Scientist: The target is a DUF2508 domain-containing protein from Bacillaceae, and the site is a helical surface addressed by a nanobody.

The target sequence is MLWRWKGKLKRQFDEKLIAELQKARTEWLEQKQLIEKSVDPSLEVLSALQLAEVKYFFLLREAKHRRITLREVR

The starting nanobody is EVQLVESGGGLVQPGGSLRLSCAASGFTFSDSFMHWVRQAPGKGLEWIGRIDSSGKILYAPSLKSLVTISRDNSKNTLYLQMNSLRAEDTATYYCVRLDDPNLPFSDSHWGQGTTVTVSS

Predicted starting complex, target first:
Amino acid sequence: MLWRWKGKLKRQFDEKLIAELQKARTEWLEQKQLIEKSVDPSLEVLSALQLAEVKYFFLLREAKHRRITLREVR
Amino acid sequence: EVQLVESGGGLVQPGGSLRLSCAASGFTFSDSFMHWVRQAPGKGLEWIGRIDSSGKILYAPSLKSLVTISRDNSKNTLYLQMNSLRAEDTATYYCVRLDDPNLPFSDSHWGQGTTVTVSS
Repeated sequence: MLWRWKGKLKRQFDEKLIAELQKARTEWLEQKQLIEKSVDPSLEVLSALQLAEVKYFFLLREAKHRRITLREVR
Repeated sequence: EVQLVESGGGLVQPGGSLRLSCAASGFTFSDSFMHWVRQAPGKGLEWIGRIDSSGKILYAPSLKSLVTISRDNSKNTLYLQMNSLRAEDTATYYCVRLDDPNLPFSDSHWGQGTTVTVSS
């Protein structure tokens, strides 16, 4: 009973993280595509791409760490 | 093993200057794209700039006149010079190496951060 509750809370937390990761990936790829179609993107557009990329990779690293923890719980 | 260690943070008065360093090991630093990123307390991440392997730099437009990124490939060290510091520059500063995002094993490598506090 107790271990199932701990696993349920961790799973819900992981599901939220996965949703945020997918959103961040989508936003990053959309910015990348816009820049690839642009002849001369502004510094503001280029910096937005870099921020989106950094946010995506930050969340990806967190997700990878949590997957390792989930496997260890199994 | 990739390691990034930031240093040079501390307490500084408004209008002051500070130089941050990032010691890198465990990868070919001269081939890397390196980023500076910061996070103010209770705020989201803010990208500062990137320096590529050829030394070409891209800065966040709001910070372009206030910061200078440089690298010394012979010392495997990334630098961030910050000038005219303001209270809003109070943050933890991270150096970051990003892998190619199109590779199936892409990853990011972050240091533990160095804290800069700008206080009157």

How do they fit together?

Colleague: The structures are computed, so every effect on binding is a prediction rather than a measurement. Numbering is sequential along each chain, not by an antibody scheme, and residues are the nanobody's unless labelled as the target's.

Framework residues V37, L45, W47 and W110 cover a patch around target V54 and F58. CDR2 L58 and framework P61 meet the area around target L43, while CDR2 R50 rests against target Q50. In CDR3, L98, P101, S106 and S108 gather around target F57.

Scientist: What does R50->D + P101->Q do?

Colleague: Predicted binding is reduced, so the start remains the current lead. R50 lies against target Q50, and P101 against target W28 and F57. The variant cannot be placed reliably, so charge reversal and loss of the proline ring beside two aromatics are only possible causes.

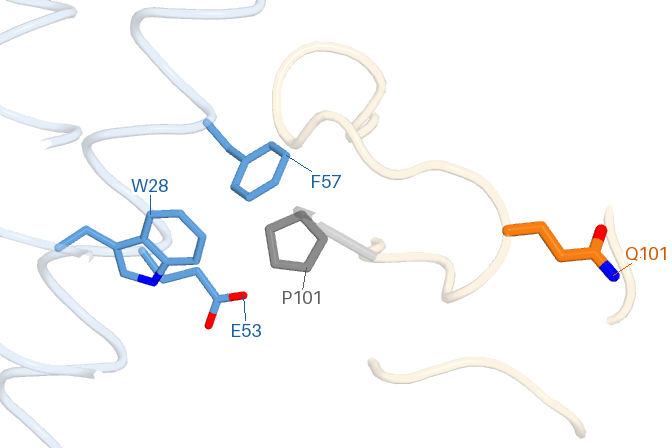
P101->Q overlaid on the earlier pose near target W28, E53 and F57, with the old side chain gray, the new one orange and target residues blue. In every panel, a dashed line is a polar contact in that particular model; some don't hold up in repeat predictions, and the text doesn't count them.

Scientist: And S106->R + D107->P in CDR3?

Colleague: Predicted binding is essentially unchanged, and neither mutation is kept. Position 106 trades packing against target F57 for a salt bridge to target E53. Position 107 loses its faint contacts, and P101 leaves target W28, so gains and losses may cancel.

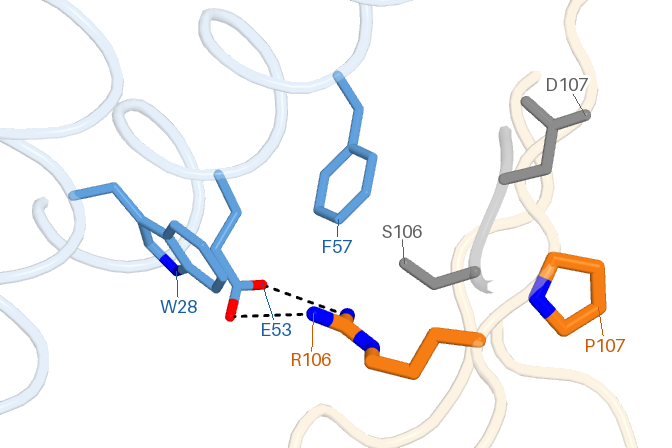
S106->R + D107->P near target W28, E53 and F57, with the old binder overlaid on the new pose.

Scientist: How about L58->V + D107->L?

Colleague: That variant is predicted to bind worse. In the current lead, L58 contacts target L43 and L46, while D107 grazes target F57 and K64. Shorter valine might not reach those leucines, but there is no dependable pose to confirm it.

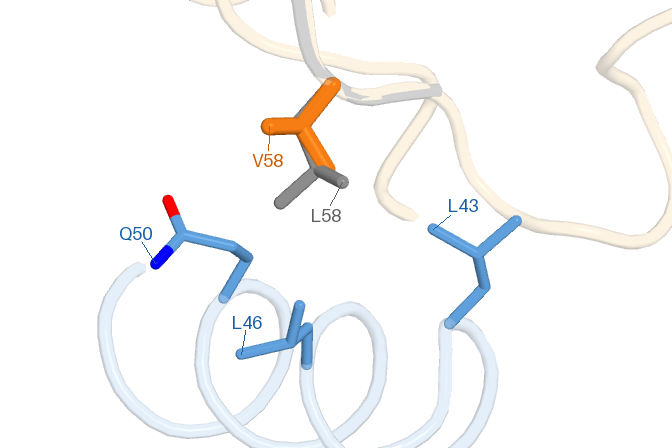
L58->V overlaid on the earlier pose near target L43, L46 and Q50.

Scientist: What comes of R50->T + D99->I?

Colleague: The pair is computed to be unfavorable. Threonine may be too short to replace arginine against target Q50, whereas CDR3 D99 only brushes target F57 to begin with. The new arrangement is uncertain, and either mutation could be responsible.

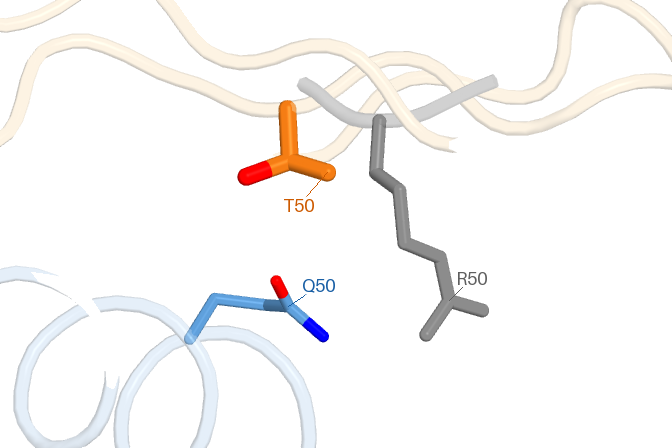
R50->T beside target Q50.

Scientist: What about L98->I + F105->D in CDR3?

Colleague: The modelled interface improves, and this becomes the current lead. I98 keeps leucine's contacts with target E53 and F57 and adds target V54, so its branching may suit that hydrophobic spot. Position 105 has no stable contact before or after, though aspartate may suit an exposed position better. Their contributions cannot be separated.

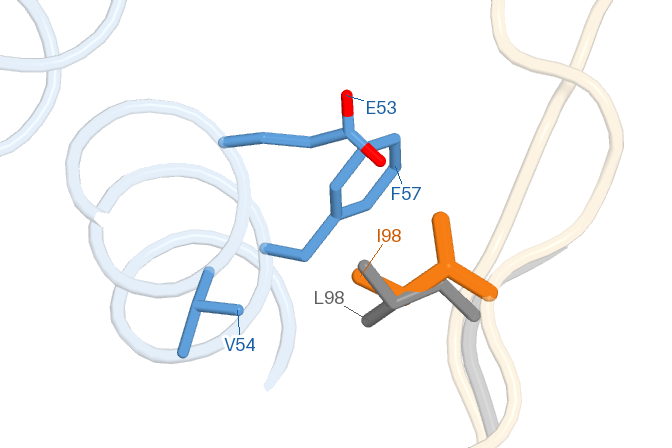
L98->I beside target E53, V54 and F57.

Scientist: From there, what does D100->N + N102->S do?

Colleague: It is expected to enhance affinity, and both mutations carry forward. N100 now grazes target F57, while S102 gives up a hydrogen bond to target K32. Elsewhere, P104 and D105 gain backbone hydrogen bonds to target Y56 and K64, respectively, and CDR1 H35 meets target V54. CDR3 may settle differently, outweighing the packing lost by P101 against target W28 and by S108 against target F57.

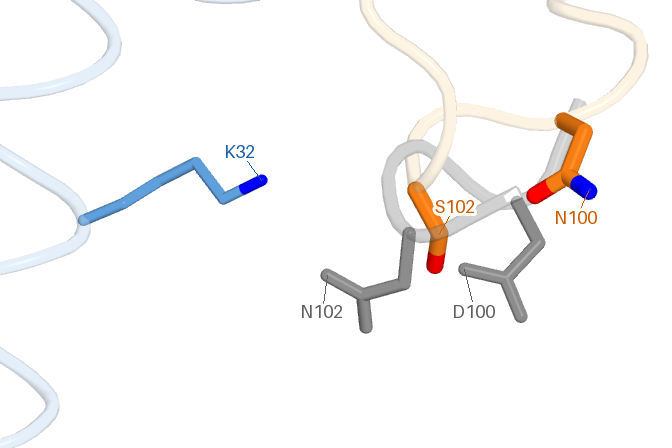
D100->N + N102->S with target K32.

Scientist: And P101->S + S102->N?

Colleague: Predicted binding is greatly reduced. P101 lightly touches target W28, K32, E53 and F57, whereas neither new residue holds a contact. N100 gains a hydrogen bond to target E53, but P104 loses its bond to target Y56, and H35 and R50 lose their packing. Proline's rigidity may help shape the loop.

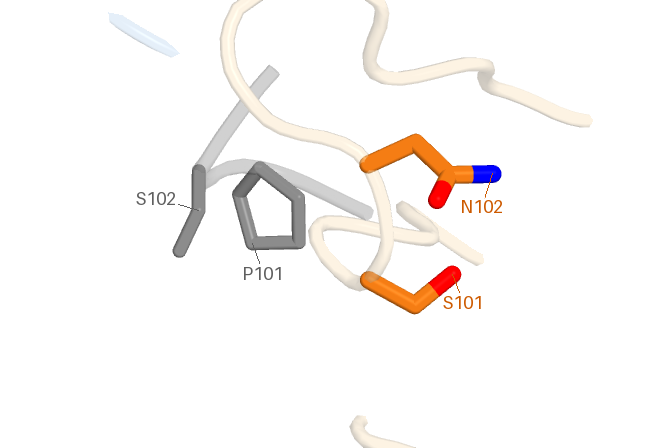
P101->S + S102->N, with the old binder overlaid on the new pose.

Scientist: What happens with P101->S + D105->N?

Colleague: This is also predicted to bind far worse. Both positions end up without stable contacts, and backbone hydrogen bonds involving target Y56, F57 and K64 disappear, although L103 now reaches target W28 and L29. The shared P101->S is a suspect, but neither round isolates it.

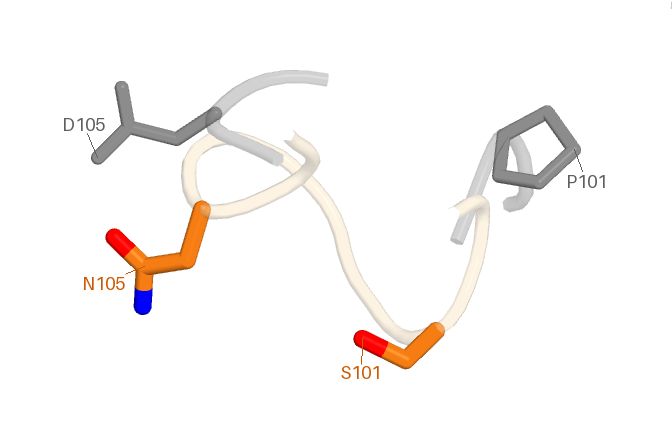
P101->S + D105->N, with the old binder overlaid on the new pose.

Scientist: How does P104->E + D105->K fare?

Colleague: The modelled interface deteriorates. Position 104 lets go of target W28 and Y56, and position 105 of target K64. The current lead's salt bridge from D107 to target K64 also breaks, despite new contacts for I98 and P101. A lysine near that target lysine may be repelled.

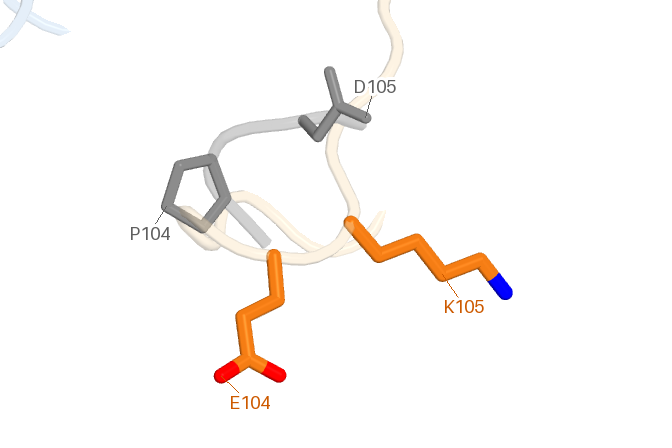
P104->E + D105->K, with the old binder overlaid on the new pose.

Scientist: What about I98->W + S108->I?

Colleague: That is computed to be strongly unfavorable. I98 fits against target E53 and F57, and S108 hydrogen-bonds to the backbone of target F57. Tryptophan may be too bulky, and isoleucine has no hydroxyl, though no trustworthy pose shows the consequences.

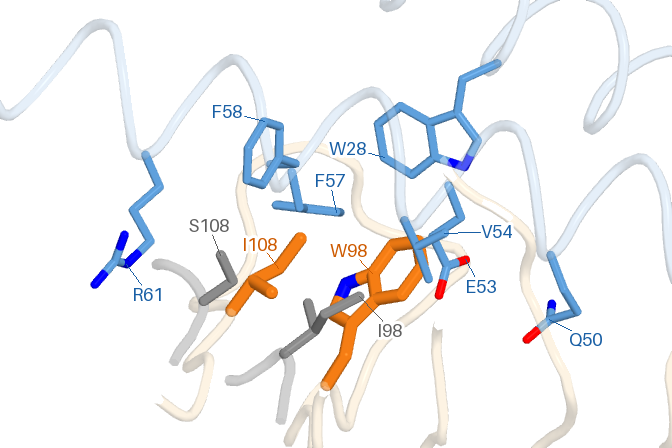
I98->W + S108->I overlaid on the earlier pose near target E53, V54, F57, F58 and R61.

Scientist: And F33->V + L103->D?

Colleague: Predicted binding is improved, making this the current lead. CDR1 position 33 has no stable target contact either way, and CDR3 position 103 only skims target F57 as leucine or aspartate. R50 gains a hydrogen bond to target Q50, but the mutated residues' own contacts don't explain the result.

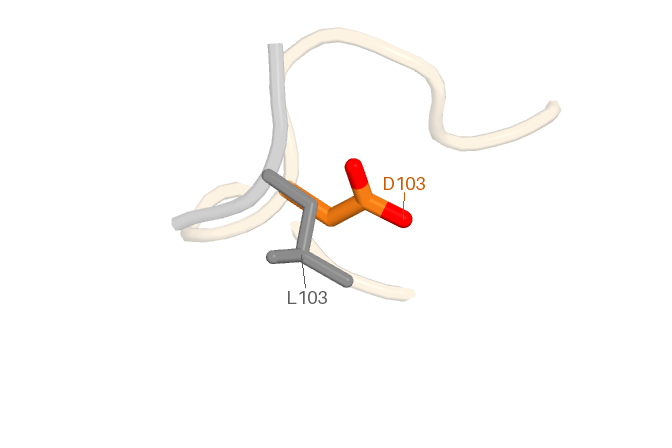
L103->D, with no target residue close enough to draw.

Scientist: What follows from R50->N + S108->G?

Colleague: The pair is expected to reduce affinity. N50 still hydrogen-bonds to target Q50 but lacks arginine's packing. G108 loses the bond to the backbone of target F57 and only grazes target F57 and R61. Both smaller residues seem to give up something useful.

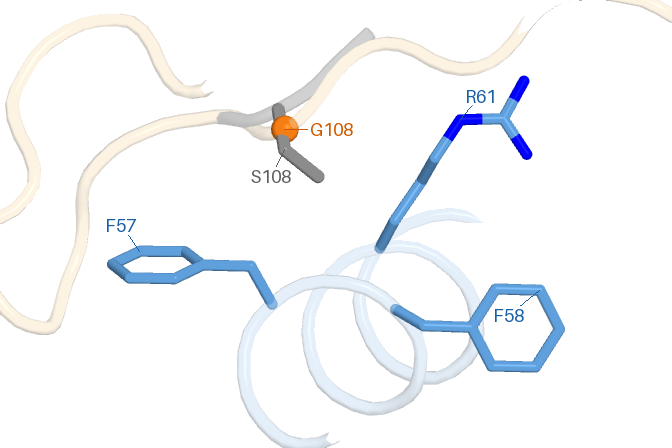
S108->G beside target F57, F58 and R61.

Scientist: How about Y59->R + S108->K?

Colleague: Predicted binding is sharply reduced. CDR2 Y59 has only marginal contact with target L43, while S108 supplies that bond to target F57. A long, positive lysine could fit poorly near target R61, but the variant's placement is too uncertain to say.

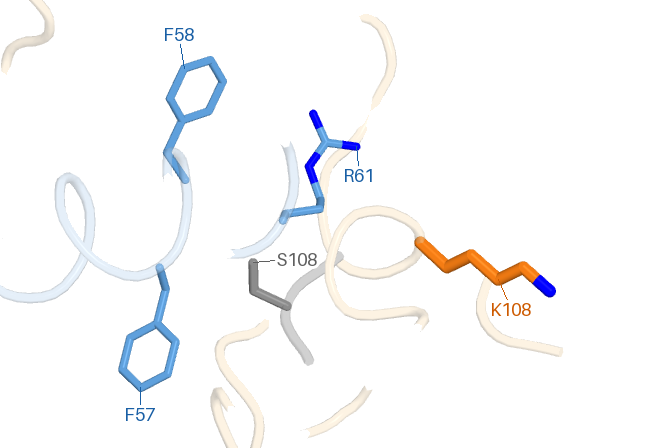
S108->K overlaid on the earlier pose near target F57, F58 and R61.

Scientist: What does S106->I + D107->Y do?

Colleague: The modelled interface deteriorates markedly. S106 lies against target F57 and makes a backbone hydrogen bond to target K64, whose charge D107 pairs with. Neither replacement holds a contact, and D105 loses its bond too. Bulky, uncharged residues appear ill suited to surrounding that lysine.

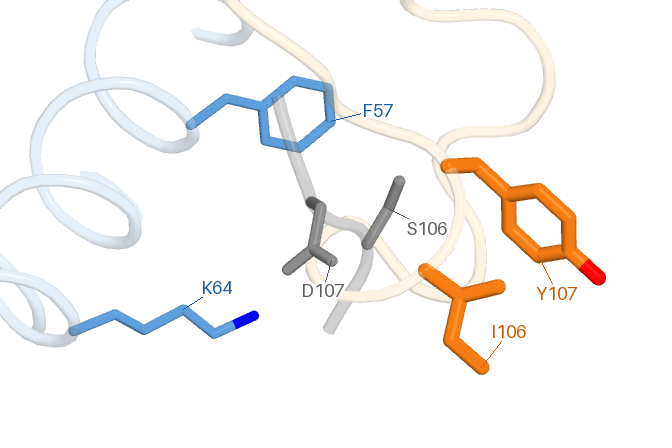
S106->I + D107->Y beside target F57 and K64.

Scientist: And D105->N + S106->A?

Colleague: The variant is predicted to bind much worse. A106 still meets target F57, but both backbone hydrogen bonds to target K64 vanish, and P104 loses its hold on target W28 and Y56. Since the backbone atoms remain available, the original side chains may help position them.

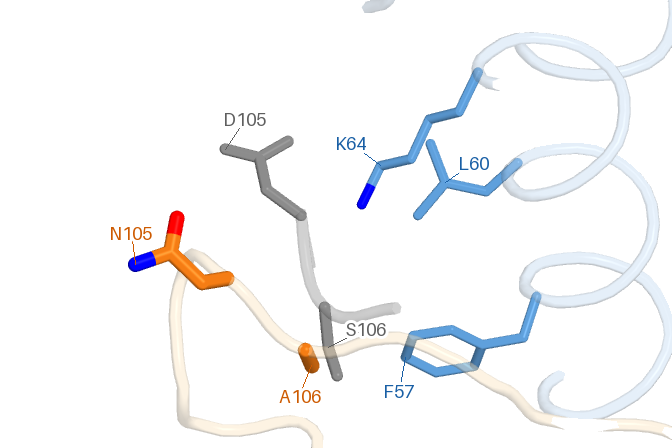
D105->N + S106->A beside target F57, L60 and K64.

Scientist: What about H35->M + I98->M?

Colleague: This round is computed to be highly unfavorable. H35 sits against target V54, and I98 against target E53 and F57. Flexible methionines may not reproduce the shapes of a ring and a branched chain, a tentative reading without a reliable pose.

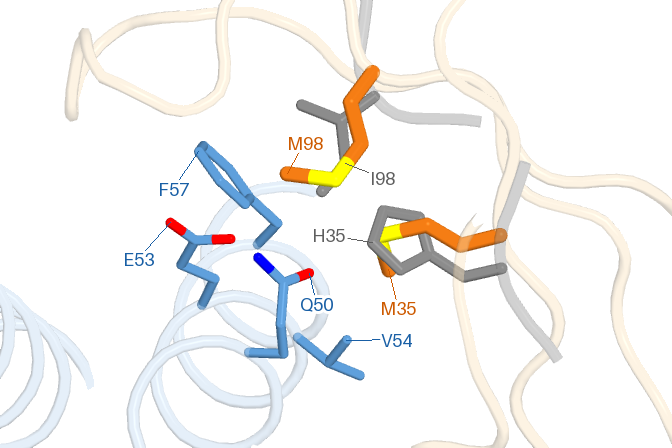
H35->M + I98->M beside target Q50, E53, V54 and F57.

Scientist: How does F29->I + S102->N compare?

Colleague: Predicted binding is about the same, so the current lead stays. CDR1 position 29 has no lasting target contact in either form, and N102 gains only a light touch on target K32. This suggests that P101->S mattered more in its earlier pairing with S102->N, although the backgrounds differ.

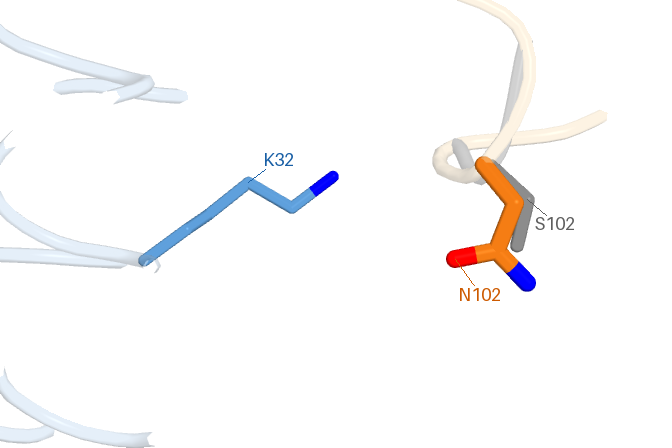
S102->N beside target K32.

Scientist: And Y59->H + P104->A?

Colleague: Predicted binding is practically unchanged, and the pair is not adopted. Histidine brushes target L43 as tyrosine does. Alanine preserves both the packing against target W28 and the backbone hydrogen bond to target Y56, so those contacts apparently don't require proline.

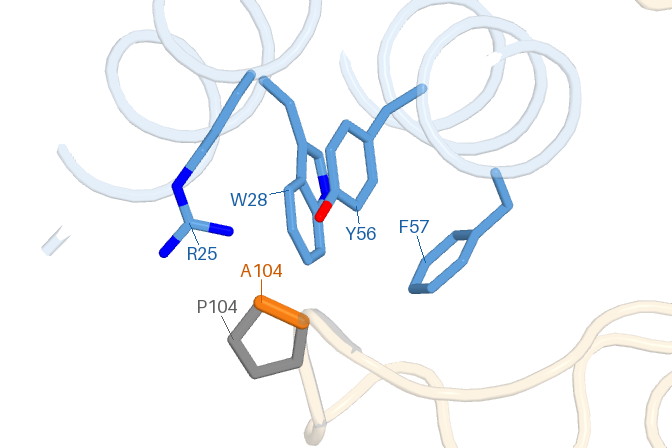
P104->A beside target R25, W28, Y56 and F57.

Scientist: What happens with R50->P + P104->S?

Colleague: It is expected to reduce affinity greatly. Proline cannot reproduce arginine's reach and hydrogen bonding toward target Q50 and might distort the strand. Polar serine may suit target W28 less than proline or alanine does. No credible pose emerges to distinguish these explanations.

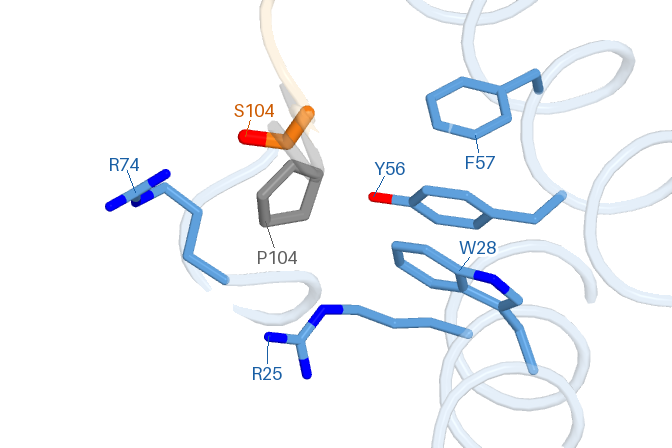
P104->S beside target R25, W28, Y56, F57 and R74.

Scientist: Which design ranks best overall?

Colleague: The one carrying F33->V + L98->I + D100->N + N102->S + L103->D + F105->D. It is predicted to bind far better than the start, with moderate confidence in its modelled interface.

Its sequence is EVQLVESGGGLVQPGGSLRLSCAASGFTFSDSVMHWVRQAPGKGLEWIGRIDSSGKILYAPSLKSLVTISRDNSKNTLYLQMNSLRAEDTATYYCVRIDNPSDPDSDSHWGQGTTVTVSS

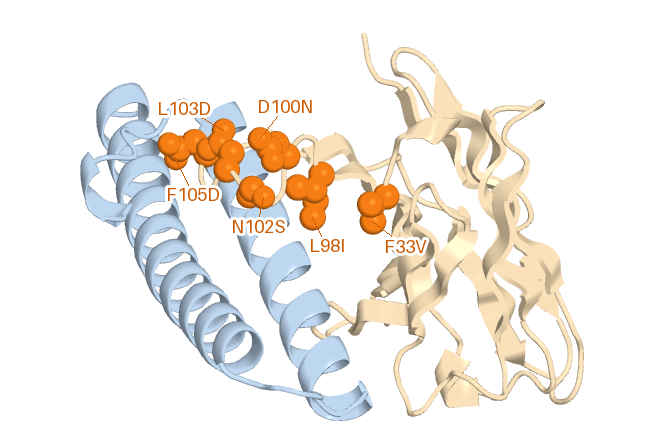
The final complex, with the target pale blue, the nanobody pale orange and side chains that differ from the start as orange spheres.

Scientist: What does this target want from a binder?

Colleague: The predictions favor hydrophobic coverage with well-placed polar contacts alongside. V37, L45, W47, L58, P61 and W110 cover the helical surface from target L43 to R61, though of these only L58 is varied. Preferred designs have histidine at 35 against target V54, long arginine at 50 against target Q50, and branched isoleucine at 98 against target E53 and F57.

Further along CDR3, they favor proline at 101, proline or alanine at 104 for target W28 and Y56, and the small, polar D105, S106 and D107, two of them acidic, around target K64. Serine at 108 offers a hydroxyl to the backbone of target F57.

Because the mutations come in pairs, individual preferences remain inferences. The predictions argue against shortening R50, putting tryptophan or methionine at 98, replacing serine at 108, or removing the negative charges near target K64.